Antibody Fv variants against a Gimesia PadR-like transcriptional regulator

Target sequence: MLPNLTHLQFFVLSVLLDGQKSGREVRDLLATKHGQKKTLAAFYQLMSRLEESGMVKGWYESKHVEGVTIKERRYEILGSGIKAVEVQESFYSNVSSELNFGGAT

Starting Fv: VH: EVQLQQSGPELVKPGASVKVSCKASGYTFTKGDLYWVKQNHGESLEWIAYIDPSEGEFFYNQKFQGKATVTLDKSSSTAFMHLNSLTSEDSAVYYCARLRGALDFWGQGTLVTVSA VL: QAVVTQESALTTSPGETVTLTCRSSTGAVTDSDHVNWVQEKPDHLFSGLIGVTNNRMPGVPARFSGSLTGDKAVLTITGAQTEDEAIYFCALRHGTDPVFGGGTKLTVL

Structure prediction before any mutation:
């Protein structure tokens, strides 16, 4: 069954397949790799929706920078998120194959 | 194929230091996180450090704060762990393991023996 | 700190279904614990079987499955084979901090 992922949700989950990431890191990757610059509020609303759906887990981690402790939100993909990416990737691959733009597969 | 190749066994005296390496191949080094893990004599496993190679960030098990220091060299796709002030309690097999959905690929282990 | 508890040893026969369990001292095991199952074969040969409760790693035989049952994580081997004789570790992870169980030695006679 096809999961109902938006393209942006799919990109975020795909980034998180590589491991845990801070929100800053995910947001930066969206901007630099995919040209999707999001306001901070829009980004964390996106992440909140992924958490509510059970596809990612977010938590705060403390880190010590030049004598100051800061809290940074980190994210990790969950099992349902992995399954959703796999199903949607398979769907995209099938559609791309049927379009046959000069031998792309 | 994914492979984590660790440096060879170390026999050292108490008080000495050792540096263990873990060279990754078969995948993009910055697209997989790593753990250093200690396997104690009783075969129990205990994490030491977590490495995010894309940001060059490291997180430590508090138990190993001051004992272990990790570094990485992106150009050689290699992670390092330095253990200082060794005692007999540090004698163990040390592993690097990749985290990608799971702890799926492990290095072959590096035996560290601390002996007077 | 959580203590993760596994059976110390189990014995099964080829073709049998065997279930290994993984418990947490802090409460019920959930998807948020990022349960991992890892196999150790002789000469310190470690490989990952299951990540995030039930996500089977590529190349892992279909006879291995993971689930949550009651308050615990479960690894099921449906139709055990002699090559499955190994030590099986579970790990629960909250954030970056995995806590490993003591391992279950599975003997297949």
């Amino acid at each position: 069954m096809l999961p109902n992922l938006t393209h942006l949700q799919f990109f975020v989950l795909s980034v998180l397949l590589d491991g845990q990431k801070s929100g800053r890191e995910v947001r930066d990757l969206l901007a630099t790799k995919h040209g999707q610059k999001k306001t901070l509020a829009a980004f964390y609303q996106l992440m909140s929706r992924l958490e509510e759906s059970g596809m990612v887990k977010g938590w705060y981690e403390s880190k010590h920078v030049e004598g100051v402790t800061i809290k940074e939100r980190r994210y990790e993909i969950l099992g349902s998120g992995i399954k959703a990416v796999e199903v949607q990737e398979s769907f995209y691959s099938n559609v791309s194959s049927e379009l046959n733009f000069g031998g792309a597969t | 194929e994914v492979q984590l190749q660790q440096s060879g066994p170390e026999l050292v005296k108490p008080g000495a230091s050792v540096k263990v390496s873990c060279k990754a191949s078969g995948y993009t080094f910055t697209k997989g996180d790593l753990y250093w893990v200690k396997q104690n004599h009783g075969e129990s496993l205990e994490w030491i450090a977590y490495i995010d190679p894309s940001e060059g960030e490291f997180f430590y098990n508090q138990k190993f704060q001051g004992k272990a220091t990790v570094t990485l060299d992106k150009s050689s796709s290699t992670a390092f762990m330095h253990l200082n002030s060794l005692t007999s309690e540090d004698s163990a097999v040390y592993y690097c393991a990749r985290l990608r959905g799971a702890l799926d690929f492990w290095g072959q282990g590096t035996l560290v023996t601390v002996s007077a | 700190q959580a203590v993760v508890t596994q059976e110390s040893a189990l014995t099964t026969s080829p073709g049998e279904t065997v279930t290994l369990t993984c418990r947490s001292s802090t409460g019920a095991v959930t998807d948020s614990d990022h349960v991992n199952w890892v196999q150790e074969k002789p000469d310190h040969l470690f490989s990952g079987l299951i990540g995030v409760t039930n996500n089977r790693m590529p190349g892992v035989p279909a006879r291995f499955s993971g689930s949550l049952t009651g308050d615990k994580a479960v690894l099921t081997i449906t139709g055990a084979q002699t090559e499955d004789e190994a030590i099986y570790f579970c790990a629960l992870r909250h954030g970056t901090d995995p806590v490993f169980g003591g391992g279950t030695k599975l003997t297949v006679l």

The site on this PadR-like family protein spans the helix and loop from Leu17 to Glu25, a strand surface bearing Trp59, Glu61, Arg74 and Glu76, and the stretch from Leu78 to Ile82. Antibody residues are marked VH or VL, and all others are the target's; numbering is sequential along each chain. Every structure and binding outcome here comes from computation, not experiment. Each variant is built on and compared with the parent sequence, the best design up to that point.

1. The swaps are VH Lys31Tyr, VH Tyr50Glu and VL His94Trp. VH Lys31 forms a salt bridge with Asp18, VH Tyr50 lies against Gln20, and VL His94 grazes Lys57. The variant's affinity is estimated to be lower than that of the parent sequence. It has no reliable modelled placement, so the cause is unclear, though tyrosine cannot keep the charge pair with Asp18.

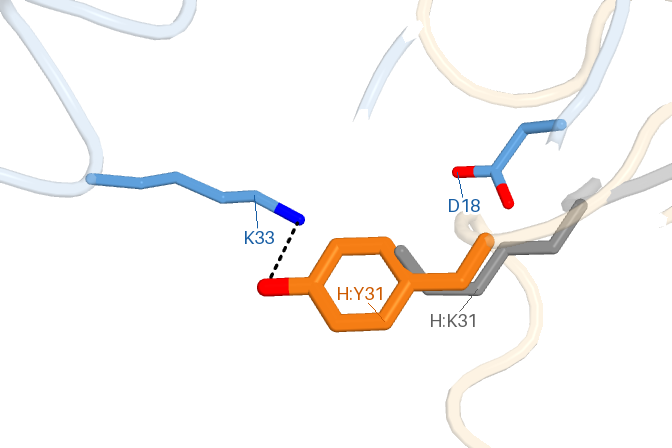
VH Lys31Tyr with Asp18 and Lys33, showing the old side chain in gray, the new one in orange and target residues in blue. Only one of the repeated predictions is pictured each time, with dashes for its possible hydrogen bonds; the text goes by what most predictions agree on, which may be fewer bonds.

2. VH Gly101Leu changes a CDR-H3 residue that only brushes Leu17 and Ile82. Introduced into the parent sequence, it produces a large predicted gain in binding. The leucine settles against both residues, probably burying hydrophobic surface that glycine leaves uncovered. The swap is carried forward.

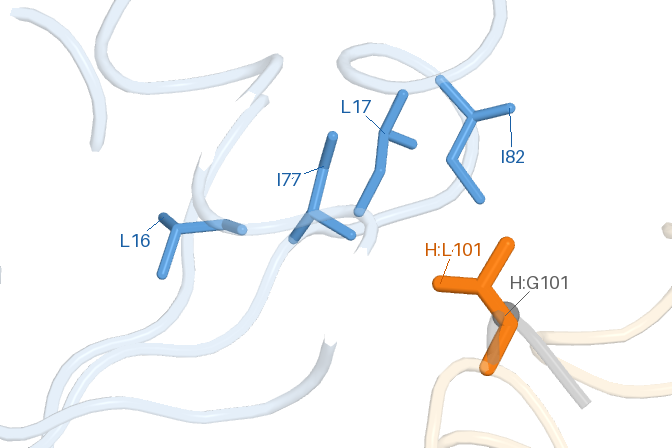
VH Gly101Leu with Leu16, Leu17, Ile77 and Ile82.

3. VL His34 rests against Glu76, and VL Thr96 against Trp59 and Glu61. VL His34Asn with VL Thr96Ser: a better binder, by prediction. VL Asn34 hydrogen-bonds to Glu76, and VL Ser96 to Gln20, Trp59 and Glu61. VH Tyr35 gains a bond to Gln20, while VH Asp33 and VH Tyr50 engage Arg74. Smaller polar side chains seem to let this network form, though neither swap can be credited alone. Both are kept.

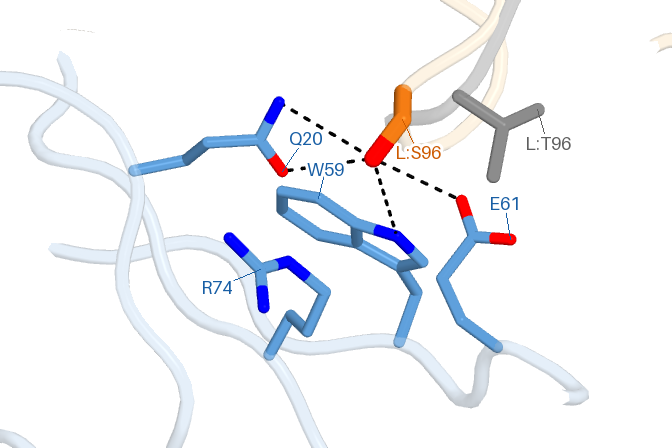
VL Thr96Ser with Gln20, Trp59, Glu61 and Arg74.

4. This variant combines VH Asp33Gln, VL Asn55Trp and VL Ser96Trp. VH Asp33 bonds to Gln20 and Arg74, VL Asn55 skims Ile82, and VL Ser96 bonds to Gln20, Trp59 and Glu61. Together the swaps give a severely compromised predicted affinity. VL Trp55 reaches Ile82 and Glu86, and VL Trp96 covers Trp59 and Glu61, but the serine's hydrogen bonds and the VH Asp33 salt bridge disappear. Added bulk apparently cannot replace those polar contacts.

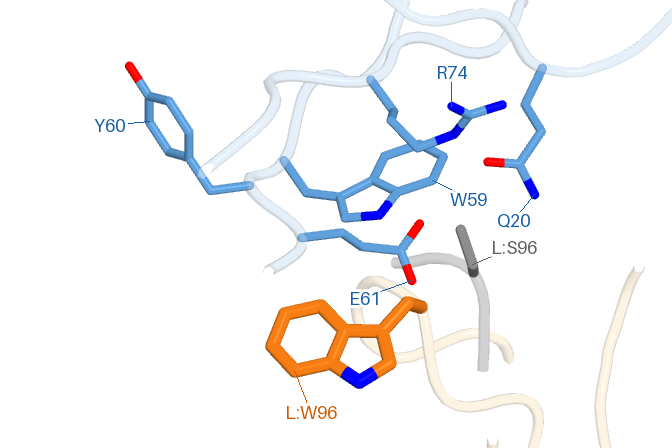
VL Ser96Trp with Gln20, Trp59, Glu61 and Arg74.

5. VH Gly32His changes a residue whose backbone bonds to that of Asp18, and VH Glu55Leu removes an acid lying against the like-charged Glu25. Estimated affinity is close to that of the parent sequence, which is retained. VH His32 leans on Asp18 and bonds to its backbone, and VH Leu55 contacts Glu25 without repulsion. Losing the VH Ser54 bond to Glu25 and the VH Glu57 bridge to Arg74 may offset these gains.

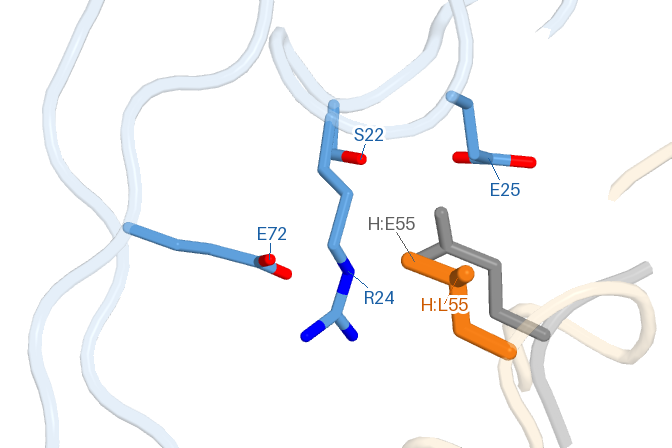
VH Glu55Leu with Ser22, Arg24, Glu25 and Glu72.

6. The swaps are VH Glu55Arg, beside Glu25; VL Asp31Gln, at a hydrogen bond to the Gly79 backbone; and VL Ser96Tyr, at the bonds to Gln20, Trp59 and Glu61. They produce a large loss in predicted binding. VH Arg55 pairs with Glu25 and Asp28 but sits near the positive Arg24, and VL Gln31 merely grazes Leu78. VL Tyr96 meets Gln20, Trp59 and Glu76 without the serine's bonds, and neighboring links to Gln20 and Arg74 break. That disruption plausibly outweighs the new salt bridges.

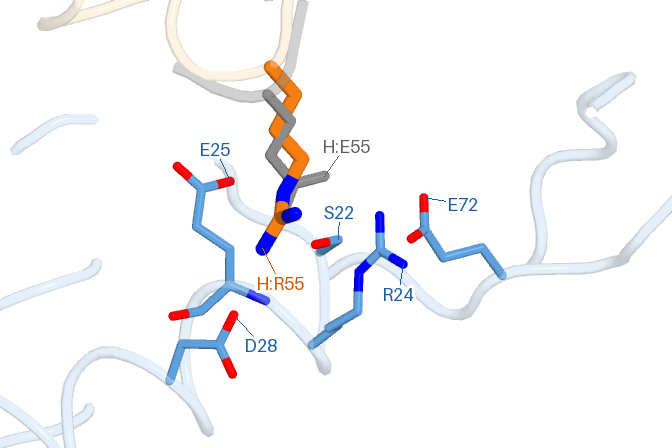
VH Glu55Arg with Ser22, Arg24, Glu25 and Asp28.

7. Here the serine bonded to Gln20, Trp59 and Glu61 changes alone. VL Ser96Tyr: a much worse binder in the prediction. The Fv finds no dependable position on the target. This swap by itself is therefore enough to do harm, probably because the ring cannot put its hydroxyl where serine does.

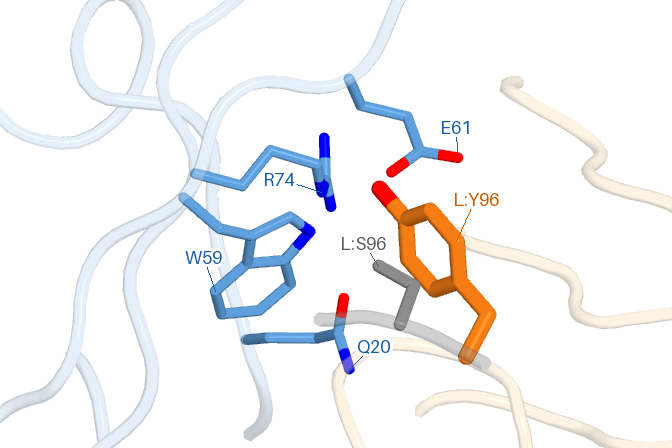
VL Ser96Tyr with Gln20, Trp59, Glu61 and Arg74.

8. VH Arg100Lys accompanies VL Gly95Asn. VH Arg100 pairs with Asp18 and bonds to the Leu17 backbone, while VL Gly95 lightly contacts Lys57 and Trp59. Introduced into the binder, the swaps leave predicted affinity conserved, and the parent sequence stands. VH Lys100 keeps the salt bridge but not the backbone bond, and VL Asn95 rests on Trp59. A small loss and a small gain may cancel.

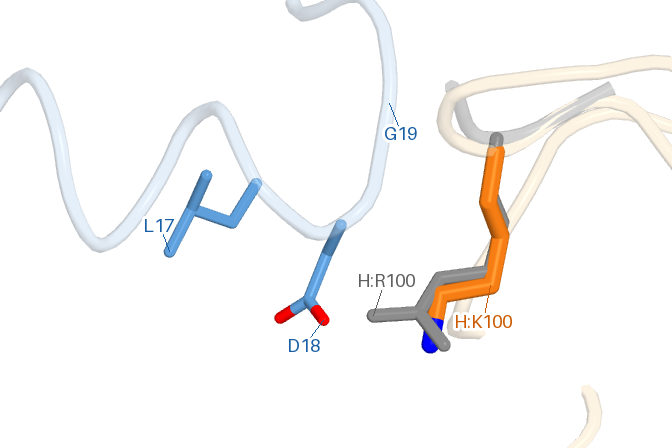
VH Arg100Lys with Leu17, Asp18 and Gly19.

9. VL Arg93Tyr replaces the CDR-L3 arginine that forms a salt bridge with Glu76. The variant's affinity is estimated to be far below that of the parent sequence. No trustworthy complex emerges, but the lone swap suggests that Glu76 needs a positive partner, or that a rigid ring fits poorly here.

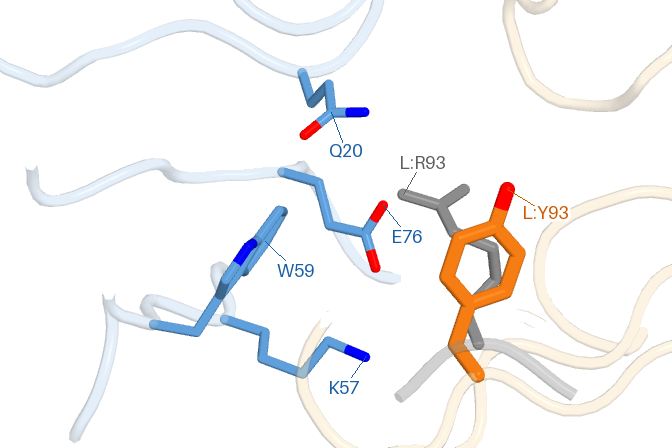
VL Arg93Tyr overlaid on the parent's pose, with Gln20, Lys57, Trp59 and Glu76.

10. VH Leu99Tyr alters a marginal contact with Gln20, and VL Asp31Asn alters the residue bonded to the Gly79 backbone. The pair produces no net change in predicted binding and is not kept. VH Tyr99 only brushes Glu76, and VL Asn31 only brushes Leu78. VH Asp33 and VH Tyr50 release Arg74, while VL Asn34 gains a bond to the Ile77 backbone. The contacts do not clearly explain the tie.

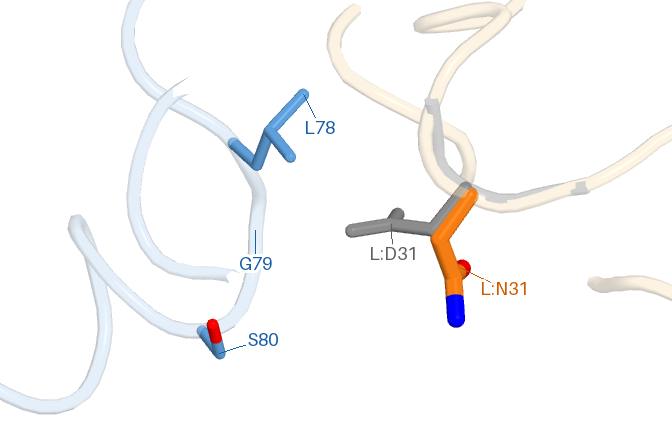
VL Asp31Asn with Leu78, Gly79 and Ser80.

11. VH Leu34 has no stable target contact, and VH Glu57 forms salt bridges with Lys63 and Arg74. VH Leu34Met with VH Glu57Asp: a worse predicted binder. The methionine also stays off the target. VH Asp57 holds Lys63 but misses Arg74, which VH Asp33 loses too. The shorter acid may lack reach, although an indirect effect of the methionine is possible.

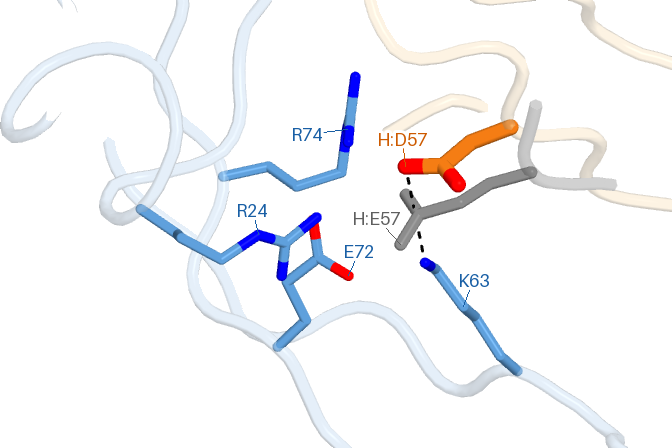
VH Glu57Asp with Arg24, Lys63, Glu72 and Arg74.

12. The swaps are VH Gly56Asp, VL Gly95Arg and VL Ser96Thr. VH Gly56 makes no lasting contact, VL Gly95 skims Lys57 and Trp59, and VL Ser96 bonds to Gln20, Trp59 and Glu61. They give a badly compromised predicted affinity, with no credible binding geometry. Earlier designs dock with VL Thr96, so suspicion falls more on the charged replacements for glycine, though neither is isolated.

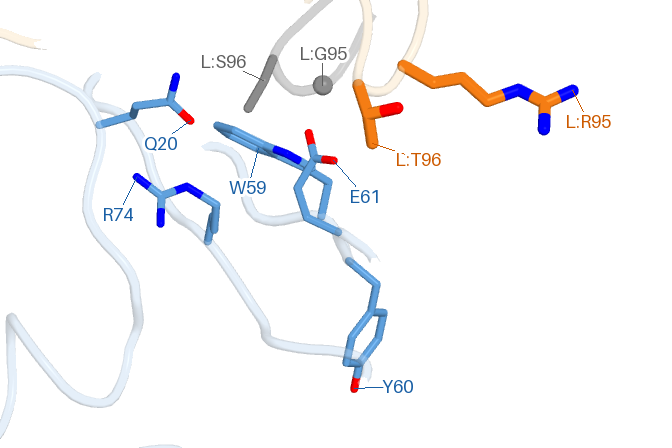
VL Gly95Arg and VL Ser96Thr overlaid on the parent's pose, with Gln20, Trp59, Glu61 and Arg74.

13. This variant carries VH Tyr35Phe, VH Tyr50Ile and VL Asn34Tyr, whose original residues hydrogen-bond to Gln20, Arg74 and Glu76, respectively. Its affinity is estimated to be much lower than that of the parent sequence, and its placement is uncertain. Both VH swaps delete a hydroxyl and the VL swap exchanges a compact amide for a ring, so a broken polar network is a reasonable explanation.

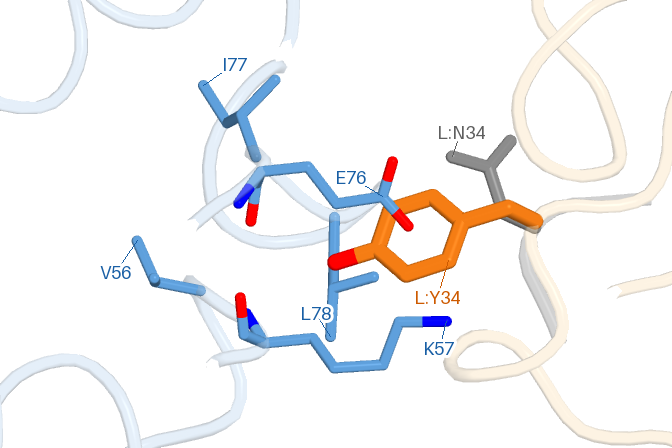
VL Asn34Tyr overlaid on the parent's pose, with Lys57, Glu76, Ile77 and Leu78.

14. VH Lys31His changes a salt-bridge partner of Asp18, and VH Phe59Asn changes the ring lying over Glu61 and Lys63. Together they produce a large predicted loss in binding, without a well-defined complex. Histidine is mostly neutral and asparagine covers less surface, so either could be responsible.

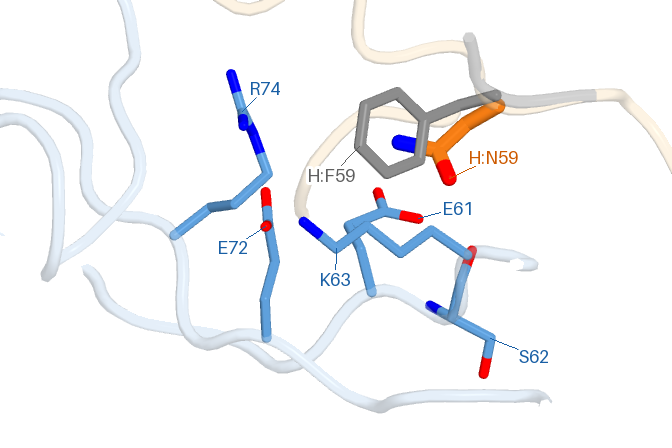
VH Phe59Asn overlaid on the parent's pose, with Glu61, Lys63 and Arg74.

15. VH Arg100 engages Leu17 and Asp18, VL Asn34 bonds to Glu76, and VL Gly95 grazes Lys57 and Trp59. VH Arg100Lys, VL Asn34Gly and VL Gly95Asp: a far worse binder, as computed. The variant cannot be placed with confidence. Since VH Lys100 is tolerated in variant 8, the missing amide at VL 34 or the new charge at VL 95 is the likelier cause.

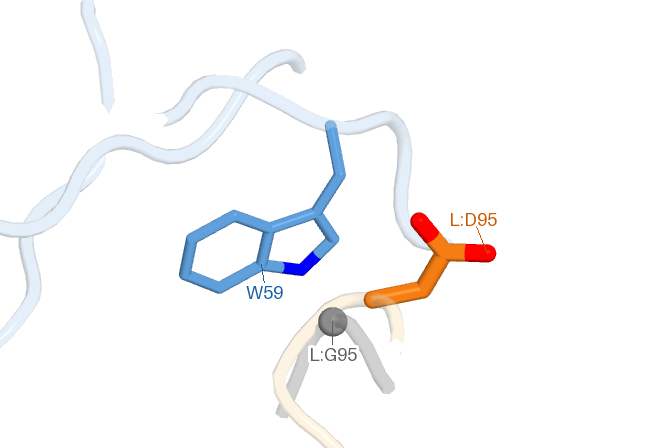
VL Gly95Asp overlaid on the parent's pose, with Trp59.

16. The swaps are VH Gly32His, at the Asp18 backbone; VH Glu55Leu, against Glu25; and VL Gly95Asn, at the light contact with Lys57 and Trp59. Introduced into the binder, they give an improved predicted affinity. VH His32 lies against Asp18, VH Leu55 against Arg24 and Glu25, and VL Asn95 against Trp59, while VL Arg93 gains a bond to Gln20. Variant 5 differs only in lacking VL Asn95, so the asparagine appears to tip the balance in this background. All three swaps are kept.

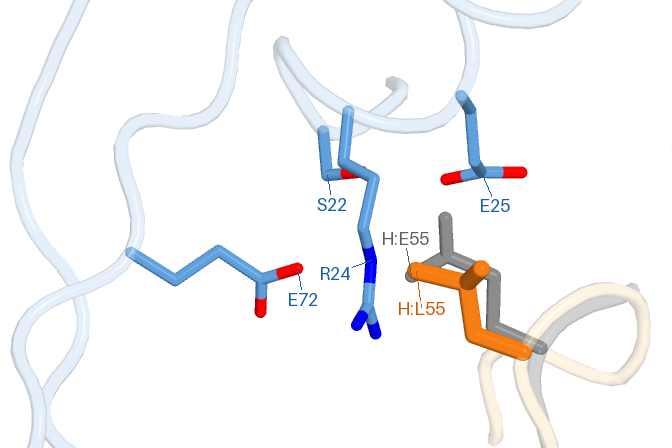
VH Glu55Leu with Ser22, Arg24, Glu25 and Glu72.

Variant 16 is the best design overall, with a confidently modelled interface and far better predicted binding than the start. It carries VH Gly32His, Glu55Leu and Gly101Leu, and VL His34Asn, Gly95Asn and Thr96Ser.

Final Fv: VH: EVQLQQSGPELVKPGASVKVSCKASGYTFTKHDLYWVKQNHGESLEWIAYIDPSLGEFFYNQKFQGKATVTLDKSSSTAFMHLNSLTSEDSAVYYCARLRLALDFWGQGTLVTVSA VL: QAVVTQESALTTSPGETVTLTCRSSTGAVTDSDNVNWVQEKPDHLFSGLIGVTNNRMPGVPARFSGSLTGDKAVLTITGAQTEDEAIYFCALRHNSDPVFGGGTKLTVL

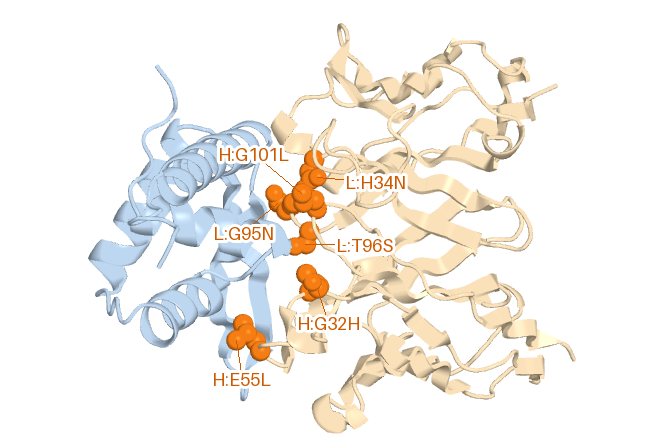
The final complex, with the target in pale blue, the binder in pale orange and side chains that differ from the start as orange spheres.

Against this target, the predictions favor a hydrophobic side chain at VH 101 to cover Leu17 and Ile82, a small hydroxyl at VL 96 among Gln20, Trp59 and Glu61, and arginine at VL 93 facing Glu76. Single swaps show that each of these positions matters.

On the weaker evidence of combined swaps, they favor asparagine at VL 34 and VL 95, positive residues at VH 31 and VH 100 near Asp18, and acids at VH 33 and VH 57 for Arg74 and Lys63. Tyrosines at VH 35 and VH 50 supply hydrogen bonds, phenylalanine at VH 59 covers Glu61, and histidine at VH 32 and leucine at VH 55 fit around Asp18 and Glu25. The predictions argue against aromatic rings at VL 93 or VL 96 and, more tentatively, against charge at VL 95 or removing the polar groups that hold Gln20, Arg74 and Glu76.